Swapping Residues in a Minibinder Against a CBS Domain Protein

The target is a CBS domain protein from Nocardiaceae.

Target sequence: MRAGDIMTSRIVAVGEHSTLAQAVRLLADTPDTSLPVVDASGHLVGLVTATDVLERIRNLLESSDIGEAVGGSVTDAMATPVLAMTADTDIEHVAAALGEPGTCAVPVVRGFTPIGMITRLELVRALAHRETGPAPPRRTP

Starting minibinder sequence: SLSEIFEFFREAAKGGILLSQQDFQLLINKVAELHAQVGPDADFSEEFAKIQLEFFRKTKNLKIGSPEYLKVQNEFLEKMLDLAEKLKEKIAQ

The two are predicted to dock like this:
């Protein structure tokens, strides 16, 4: 089982010049709680989670109002560098990454470009399916 | 150029220069780009994942810029650059 077998391929990314408000809107509209952060060419520069965005907004609220706080930069909330997998990375290494505290999602990349995401929930679902997967069809005359 | 980027990282490893977080991401992305040119290869993907996992685990509780951090940074750089060389050799075949 490889990263490409279990990843969510329809990902939404946020631009590195985006505001926290823009990140919040994208996070609200996606089933995932994390967004790859990309440059103008679509190249991976970081990863931001809903928790990261909310923690940054909370910190800014100590010295500003909500309107000013959500105008903050996504790059001040994102994680960088980001541990990245390729589509043919074995599930063992995906599990090792997602088992680390604070690593909630792992981008899957092809070159510079994120092509998918793997969350802890997707990993858990993949492992559960492996235990209960259908028997192989019989090959008999 | 790709050559110039890898030479920058080789020089940083020799000089004990503290890399920015964006520099690490750039190196990761460049090695992933070489891997994409080779195509699917489980051994390269395993090595690529292991090098990153080792770096993130070892630096988790280290002060950025400390001697211990710089030692682990340089191990990561050497391993990634060695992987990049293996990938470049494969592309040349």
């Amino acid at each position: 089982m490889r990263a490409g077998d279990i990843m969510t391929s329809r990902i939404v990314a946020v631009g590195e010049h985006s505001t926290l408000a823009q990140a919040v809107r994208l996070l609200a509209d996606t089933p995932d709680t994390s967004l790859p952060v990309v440059d103008a060419s679509g190249h991976l520069v970081g990863l931001v989670t809903a928790t990261d965005v909310l923690e940054r907004i909370r910190n800014l609220l100590e010295s500003s109002d909500i309107g000013e706080a959500v105008g903050g930069s996504v790059t001040d909330a994102m994680a960088t560098p980001v541990l990245a997998m390729t589509a043919d990375t074995d599930i063992e290494h995906v599990a090792a990454a997602l088992g680390e505290p604070g690593t909630c999602a792992v981008p899957v990349v092809r070159g510079f470009t994120p092509i998918g995401m793997i969350t802890r929930l997707e990993l858990v679902r993949a492992l559960a399916h492996r235990e209960t997967g259908p028997a192989p069809p019989r090959r008999t005359p | 150029s790709l050559s110039e980027i890898f030479e920058f990282f080789r020089e940083a490893a020799k000089g004990g220069i503290l890399l920015s977080q964006q520099d690490f991401q750039l190196l990761i992305n460049k090695v992933a780009e070489l891997h994409a040119q080779v195509g699917p290869d489980a051994d390269f993907s395993e090595e690529f994942a292991k090098i990153q996992l080792e770096f993130f685990r070892k630096t988790k509780n280290l002060k950025i810029g400390s001697p211990e951090y710089l030692k682990v940074q340089n191990e990561f750089l050497e391993k990634m650059l060695d992987l990049a060389e293996k990938l470049k050799e494969k592309i040349a075949q």

All structures and effects on binding described here come from a structure prediction model, so they are presumably sensible estimates but are not measurements.

The first variant, D41L, has lower predicted affinity than the starting design, which remains the parent, meaning the best design so far. D41 lies in a binder loop and hydrogen bonds to target D88 through its backbone. Leucine keeps that bond, so the contacts do not explain the loss. One possibility is that aspartate suits the shape or exposure of the loop better than a hydrophobic residue does.

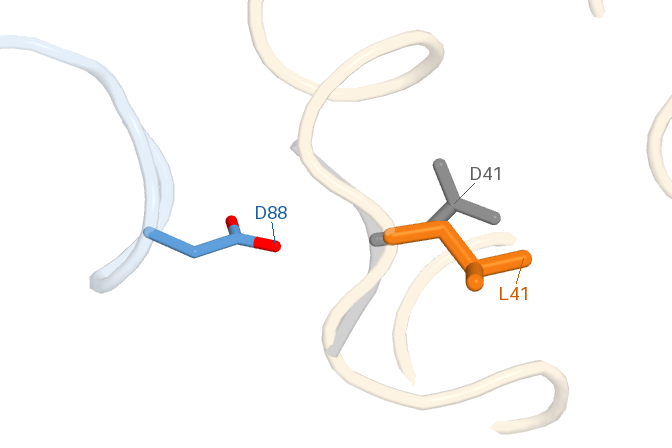
D41L beside target D88, with the old side chain in gray, the new one in orange and the target residue in blue. These views use one predicted model apiece and draw its polar contacts as dashes; the text counts only contacts that most of the models share.

S45W, in binder helix 3, is computed to be strongly unfavorable and is dropped. The small serine hydrogen bonds to target T86 and D88. Tryptophan lies against target D88, T89 and H93 but makes neither bond, and binder A32, F48 and K50 lose their respective contacts with target G111, T86 and H93. The bulky ring probably holds the surfaces apart where serine lets them meet.

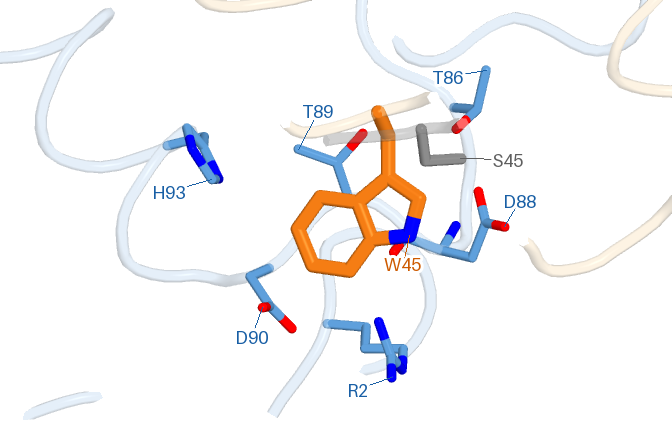
S45W with target R2, T86, D88, T89, D90 and H93.

At the next position, E46N gives higher predicted affinity and becomes the parent. Glutamate here only rests against target H93. Asparagine keeps that contact and also meets target D90, hydrogen bonding to both its backbone and its side chain. The likely advantage is that a neutral amide can donate hydrogen bonds to this acidic target loop, whereas a carboxylate brings more negative charge to it.

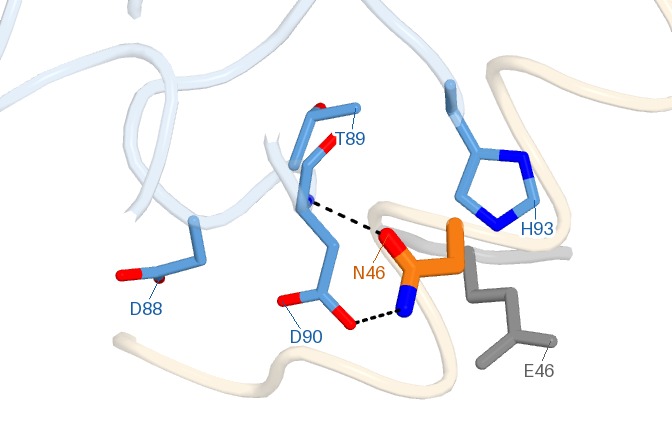
E46N with target D88, T89, D90 and H93.

Predicted affinity is lower with A32G, so the alanine stays. Its methyl group projects from binder helix 2 and sits against target G111, a contact that nearly vanishes with glycine. Since target G111 has no side chain, the binder presumably has to fill the space between the backbones. Glycine also tends to destabilize helices, which may add to the cost.

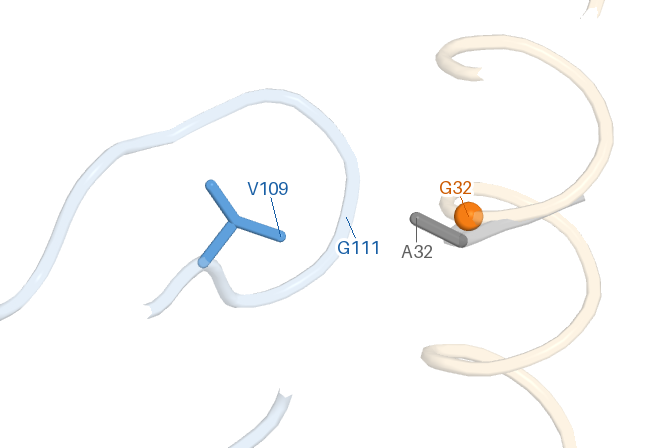
A32G with target V109 and G111.

F48D, in helix 3, has much lower predicted affinity and is rejected. Phenylalanine leans on target T86, while aspartate finds no lasting partner. The binder also shifts on the target: its Q21 leaves target T80 for L44, V45 and the backbone of V82, and its Q25 no longer lies against target V45 and P81. A short, charged side chain seems poorly suited to the space that the ring occupies.

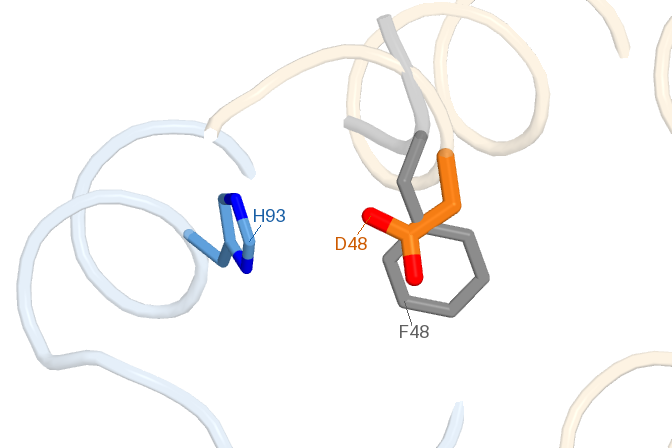
F48D with target H93, showing the old binder laid onto the new pose.

The helix 2 swap F24L is computed to be favorable, and it joins E46N in the parent. Both side chains lie against target P81, and no other contact changes, so the reason for the gain is unclear. Leucine may fit the nonpolar proline ring more comfortably, and it is also a good helix former.

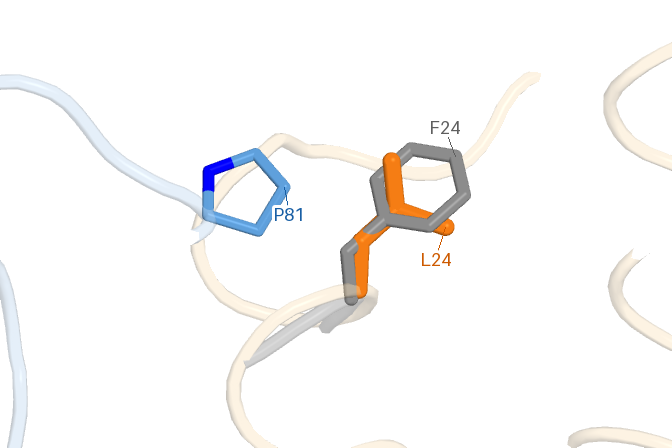
F24L beside target P81.

P40R leaves predicted affinity about the same and is not carried forward. The proline, in a binder loop, only grazes target D88. Arginine reaches that residue and forms a salt bridge, but it also comes close to the positive charge of target R2, and binder A49 loses contact with target H93. The gains and losses plausibly cancel, which is a reason to check the neighbors of any salt bridge partner.

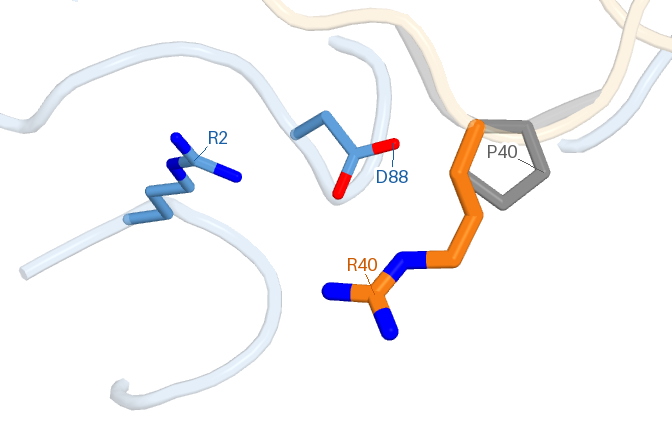
P40R with target R2 and D88.

With Q52L, predicted affinity is far lower, and the parent is unchanged. Q52, in binder helix 3, rests against target L83 and hydrogen bonds to the backbone of target A84. Leucine is similar in size but has no polar group to make that bond. The variant cannot be placed reliably on the target, so its contacts are unknown, although the result suggests that the glutamine helps fix the binder in position.

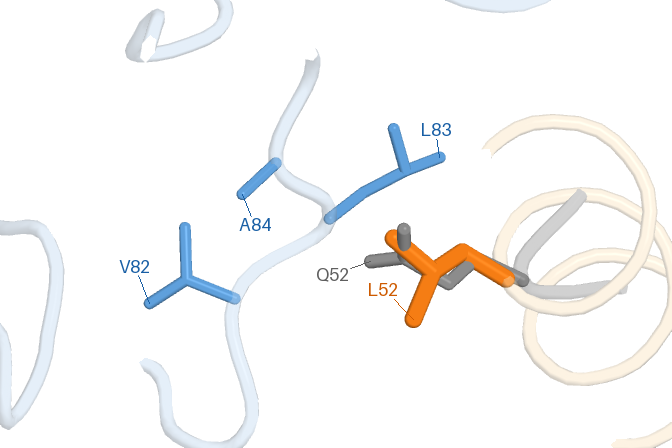
Q52L with target V82, L83 and A84, showing the variant laid onto the parent's pose.

K30A has higher predicted affinity and is added to the parent, alongside F24L and E46N. The lysine in helix 2 lies against target F112, which alanine hardly reaches. Elsewhere, binder Q21 gains a hydrogen bond to the backbone of target T80 and binder E33 gains contact with target G111, while binder A49 loses target H93. Trimming a long, flexible, charged side chain may let helix 2 settle better, even though position 30 itself touches less.

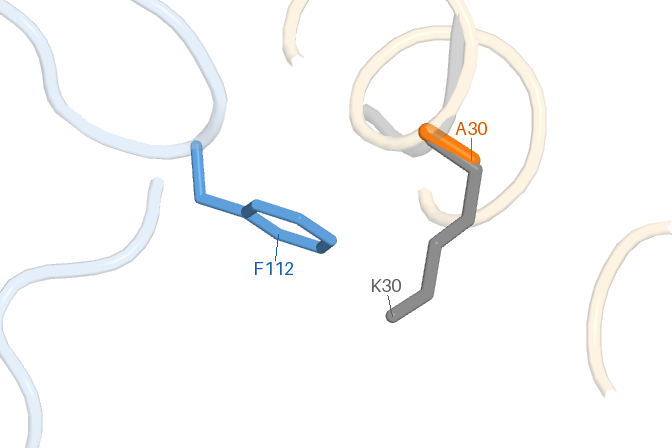
K30A beside target F112.

Q52E is computed to be highly unfavorable and is discarded. Glutamate has almost the shape of glutamine and still touches target L83, but it hydrogen bonds to target H93 instead of the A84 backbone, and the binder takes up a different pose. A charged carboxylate cannot donate a hydrogen bond as an amide can, so the target backbone probably needs a donor here.

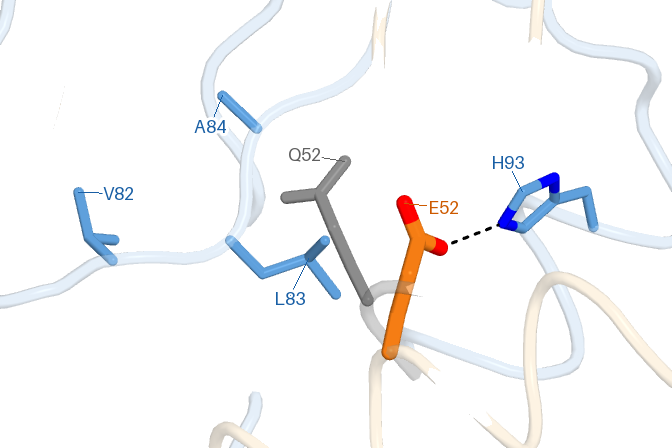
Q52E with target V82, L83, A84 and H93.

Shortening an acidic side chain with E33D makes little difference to predicted affinity, and the parent keeps glutamate. Either residue reaches from helix 2 to target G111 and F112. The variant adds a contact between binder Q25 and target L44, without evident benefit. The exact length of the side chain at position 33 appears unimportant.

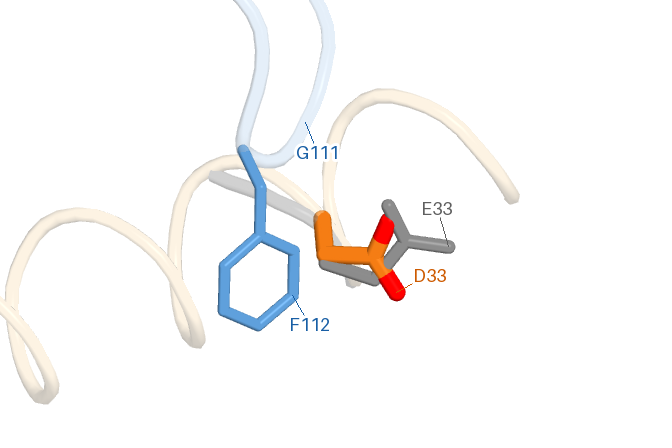
E33D with target G111 and F112.

L2V, in binder helix 1, is computed to be roughly neutral and is not adopted. Valine touches target F112 just as leucine does, suggesting that either aliphatic group suits the aromatic ring. The hydrogen bond from binder Q21 to the backbone of target T80 disappears at no apparent cost.

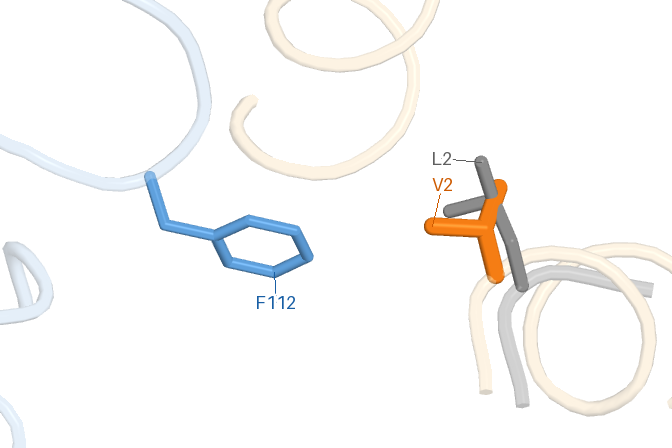
L2V beside target F112.

Predicted affinity is much lower for Q52Y, so glutamine stays. Tyrosine lies against target V82 and L83, and further contacts appear between binder I28 and target P81 and between binder A49 and target H93. The hydrogen bond to the backbone of target A84, however, is gone. Taken with the leucine and glutamate variants, this suggests that neither extra packing nor similar shape can replace a well-placed amide.

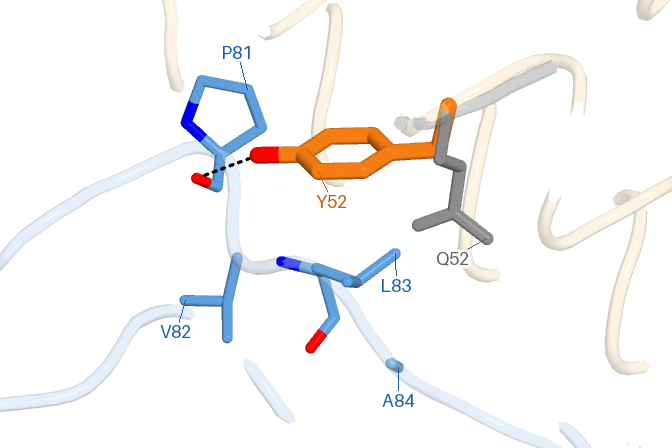
Q52Y with target P81, V82, L83 and A84.

N29V has about the same predicted affinity as the parent and is set aside. The asparagine in helix 2 hydrogen bonds to the backbone of target L44 and touches target F112, whereas valine makes nonpolar contact with both. Binder Q25 and H35 gain contacts with target L44 and T86, respectively, and binder Q21 loses its bond to target T80. Here, unlike at position 52, packing seems able to make up for a lost bond to the target backbone.

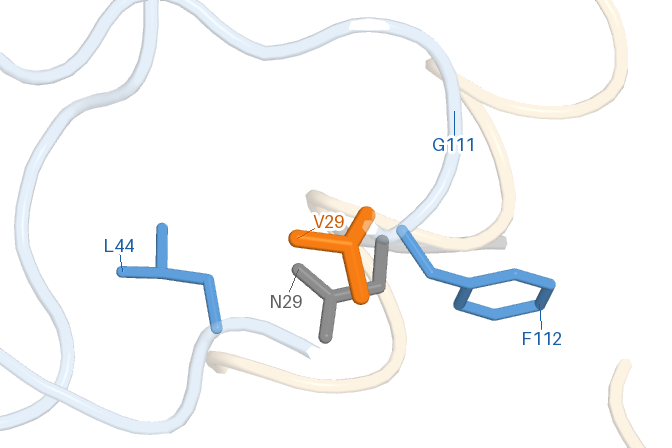
N29V with target L44, G111 and F112.

The computed effect of Q21T, also in helix 2, is negligible, and the parent stands. Threonine keeps the contacts with target T80 and P81 but lacks glutamine's hydrogen bond to the T80 backbone. As with L2V and N29V, that bond appears dispensable, so it is unlikely to be the whole explanation for the predicted gain from K30A.

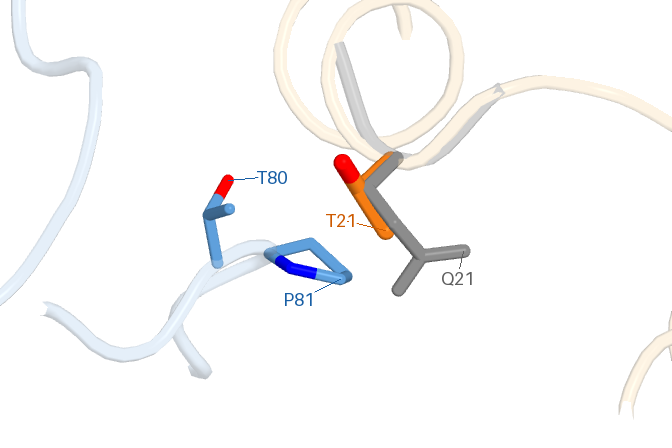
Q21T with target T80 and P81.

F48H leaves predicted affinity essentially unchanged and is not kept. Histidine only brushes target A84 and T86, where phenylalanine sits against T86. Binder I5 and Q25 pick up contacts with target F112 and L44, respectively, while binder A36 loses target R110. Close contact with T86 therefore seems optional. The large penalty for F48D more likely reflects its negative charge, the absence of a ring, or both.

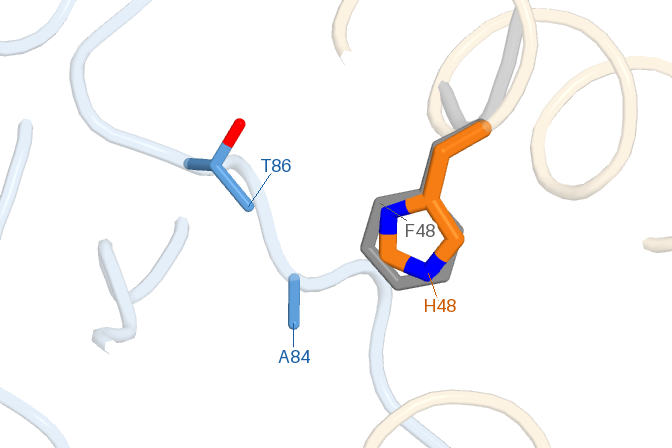
F48H with target A84 and T86.

The charge reversal E89K is computed to be neither favorable nor unfavorable, and the parent retains glutamate. Position 89 lies in binder helix 4, and neither side chain makes a persistent contact with the target, which probably explains why its charge matters so little.

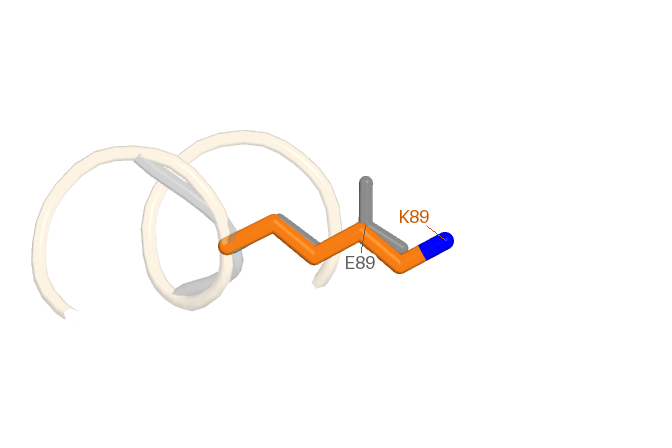
E89K, with no target residue close enough to be drawn.

The best design of the series is F24L+K30A+E46N. Its predicted affinity is much higher than that of the starting design, and its interface is modelled with confidence.

Final minibinder sequence: SLSEIFEFFREAAKGGILLSQQDLQLLINAVAELHAQVGPDADFSNEFAKIQLEFFRKTKNLKIGSPEYLKVQNEFLEKMLDLAEKLKEKIAQ

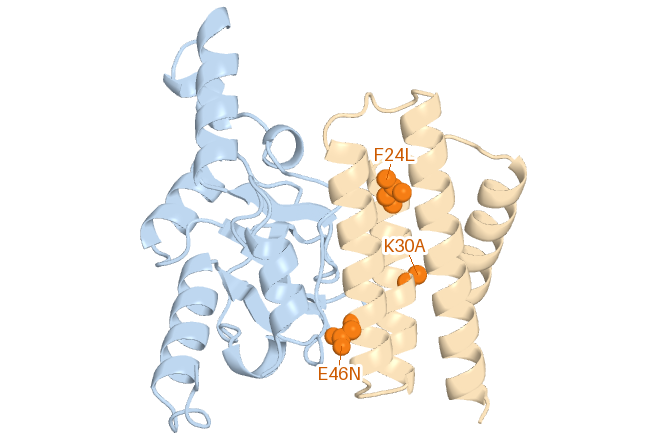
The whole final complex, with the target in pale blue, the binder in pale orange and the side chains of F24L+K30A+E46N as orange spheres.

The predictions favor a binder that meets this target mainly with helices 2 and 3, with well-placed neutral polar groups on helix 3. They favor glutamine at binder position 52 for the backbone of target A84, a small serine at 45 for target T86, and asparagine over glutamate at 46 for target D90. Position 48 accepts either phenylalanine or histidine. Further along the helix, binder L53 and F56 cover a nonpolar patch formed by target P81, V82, L83, A96 and A97, and binder R57 forms a salt bridge with target E100, although no variant tests these positions.

On helix 2, the predictions favor modest nonpolar side chains: leucine at 24 against target P81, alanine at 30 near target F112, and alanine at 32 against target G111. Binder Q25, also untested, hydrogen bonds to the backbone of target V82. Binder positions 2, 21, 29, 33, 40 and 89 each tolerate the swap tried there, with no predicted gain. The changes computed to be most costly, and so most worth avoiding, are losing the amide at 52, placing a bulky ring at 45 and placing aspartate at 48, followed by glycine at 32 and leucine at 41.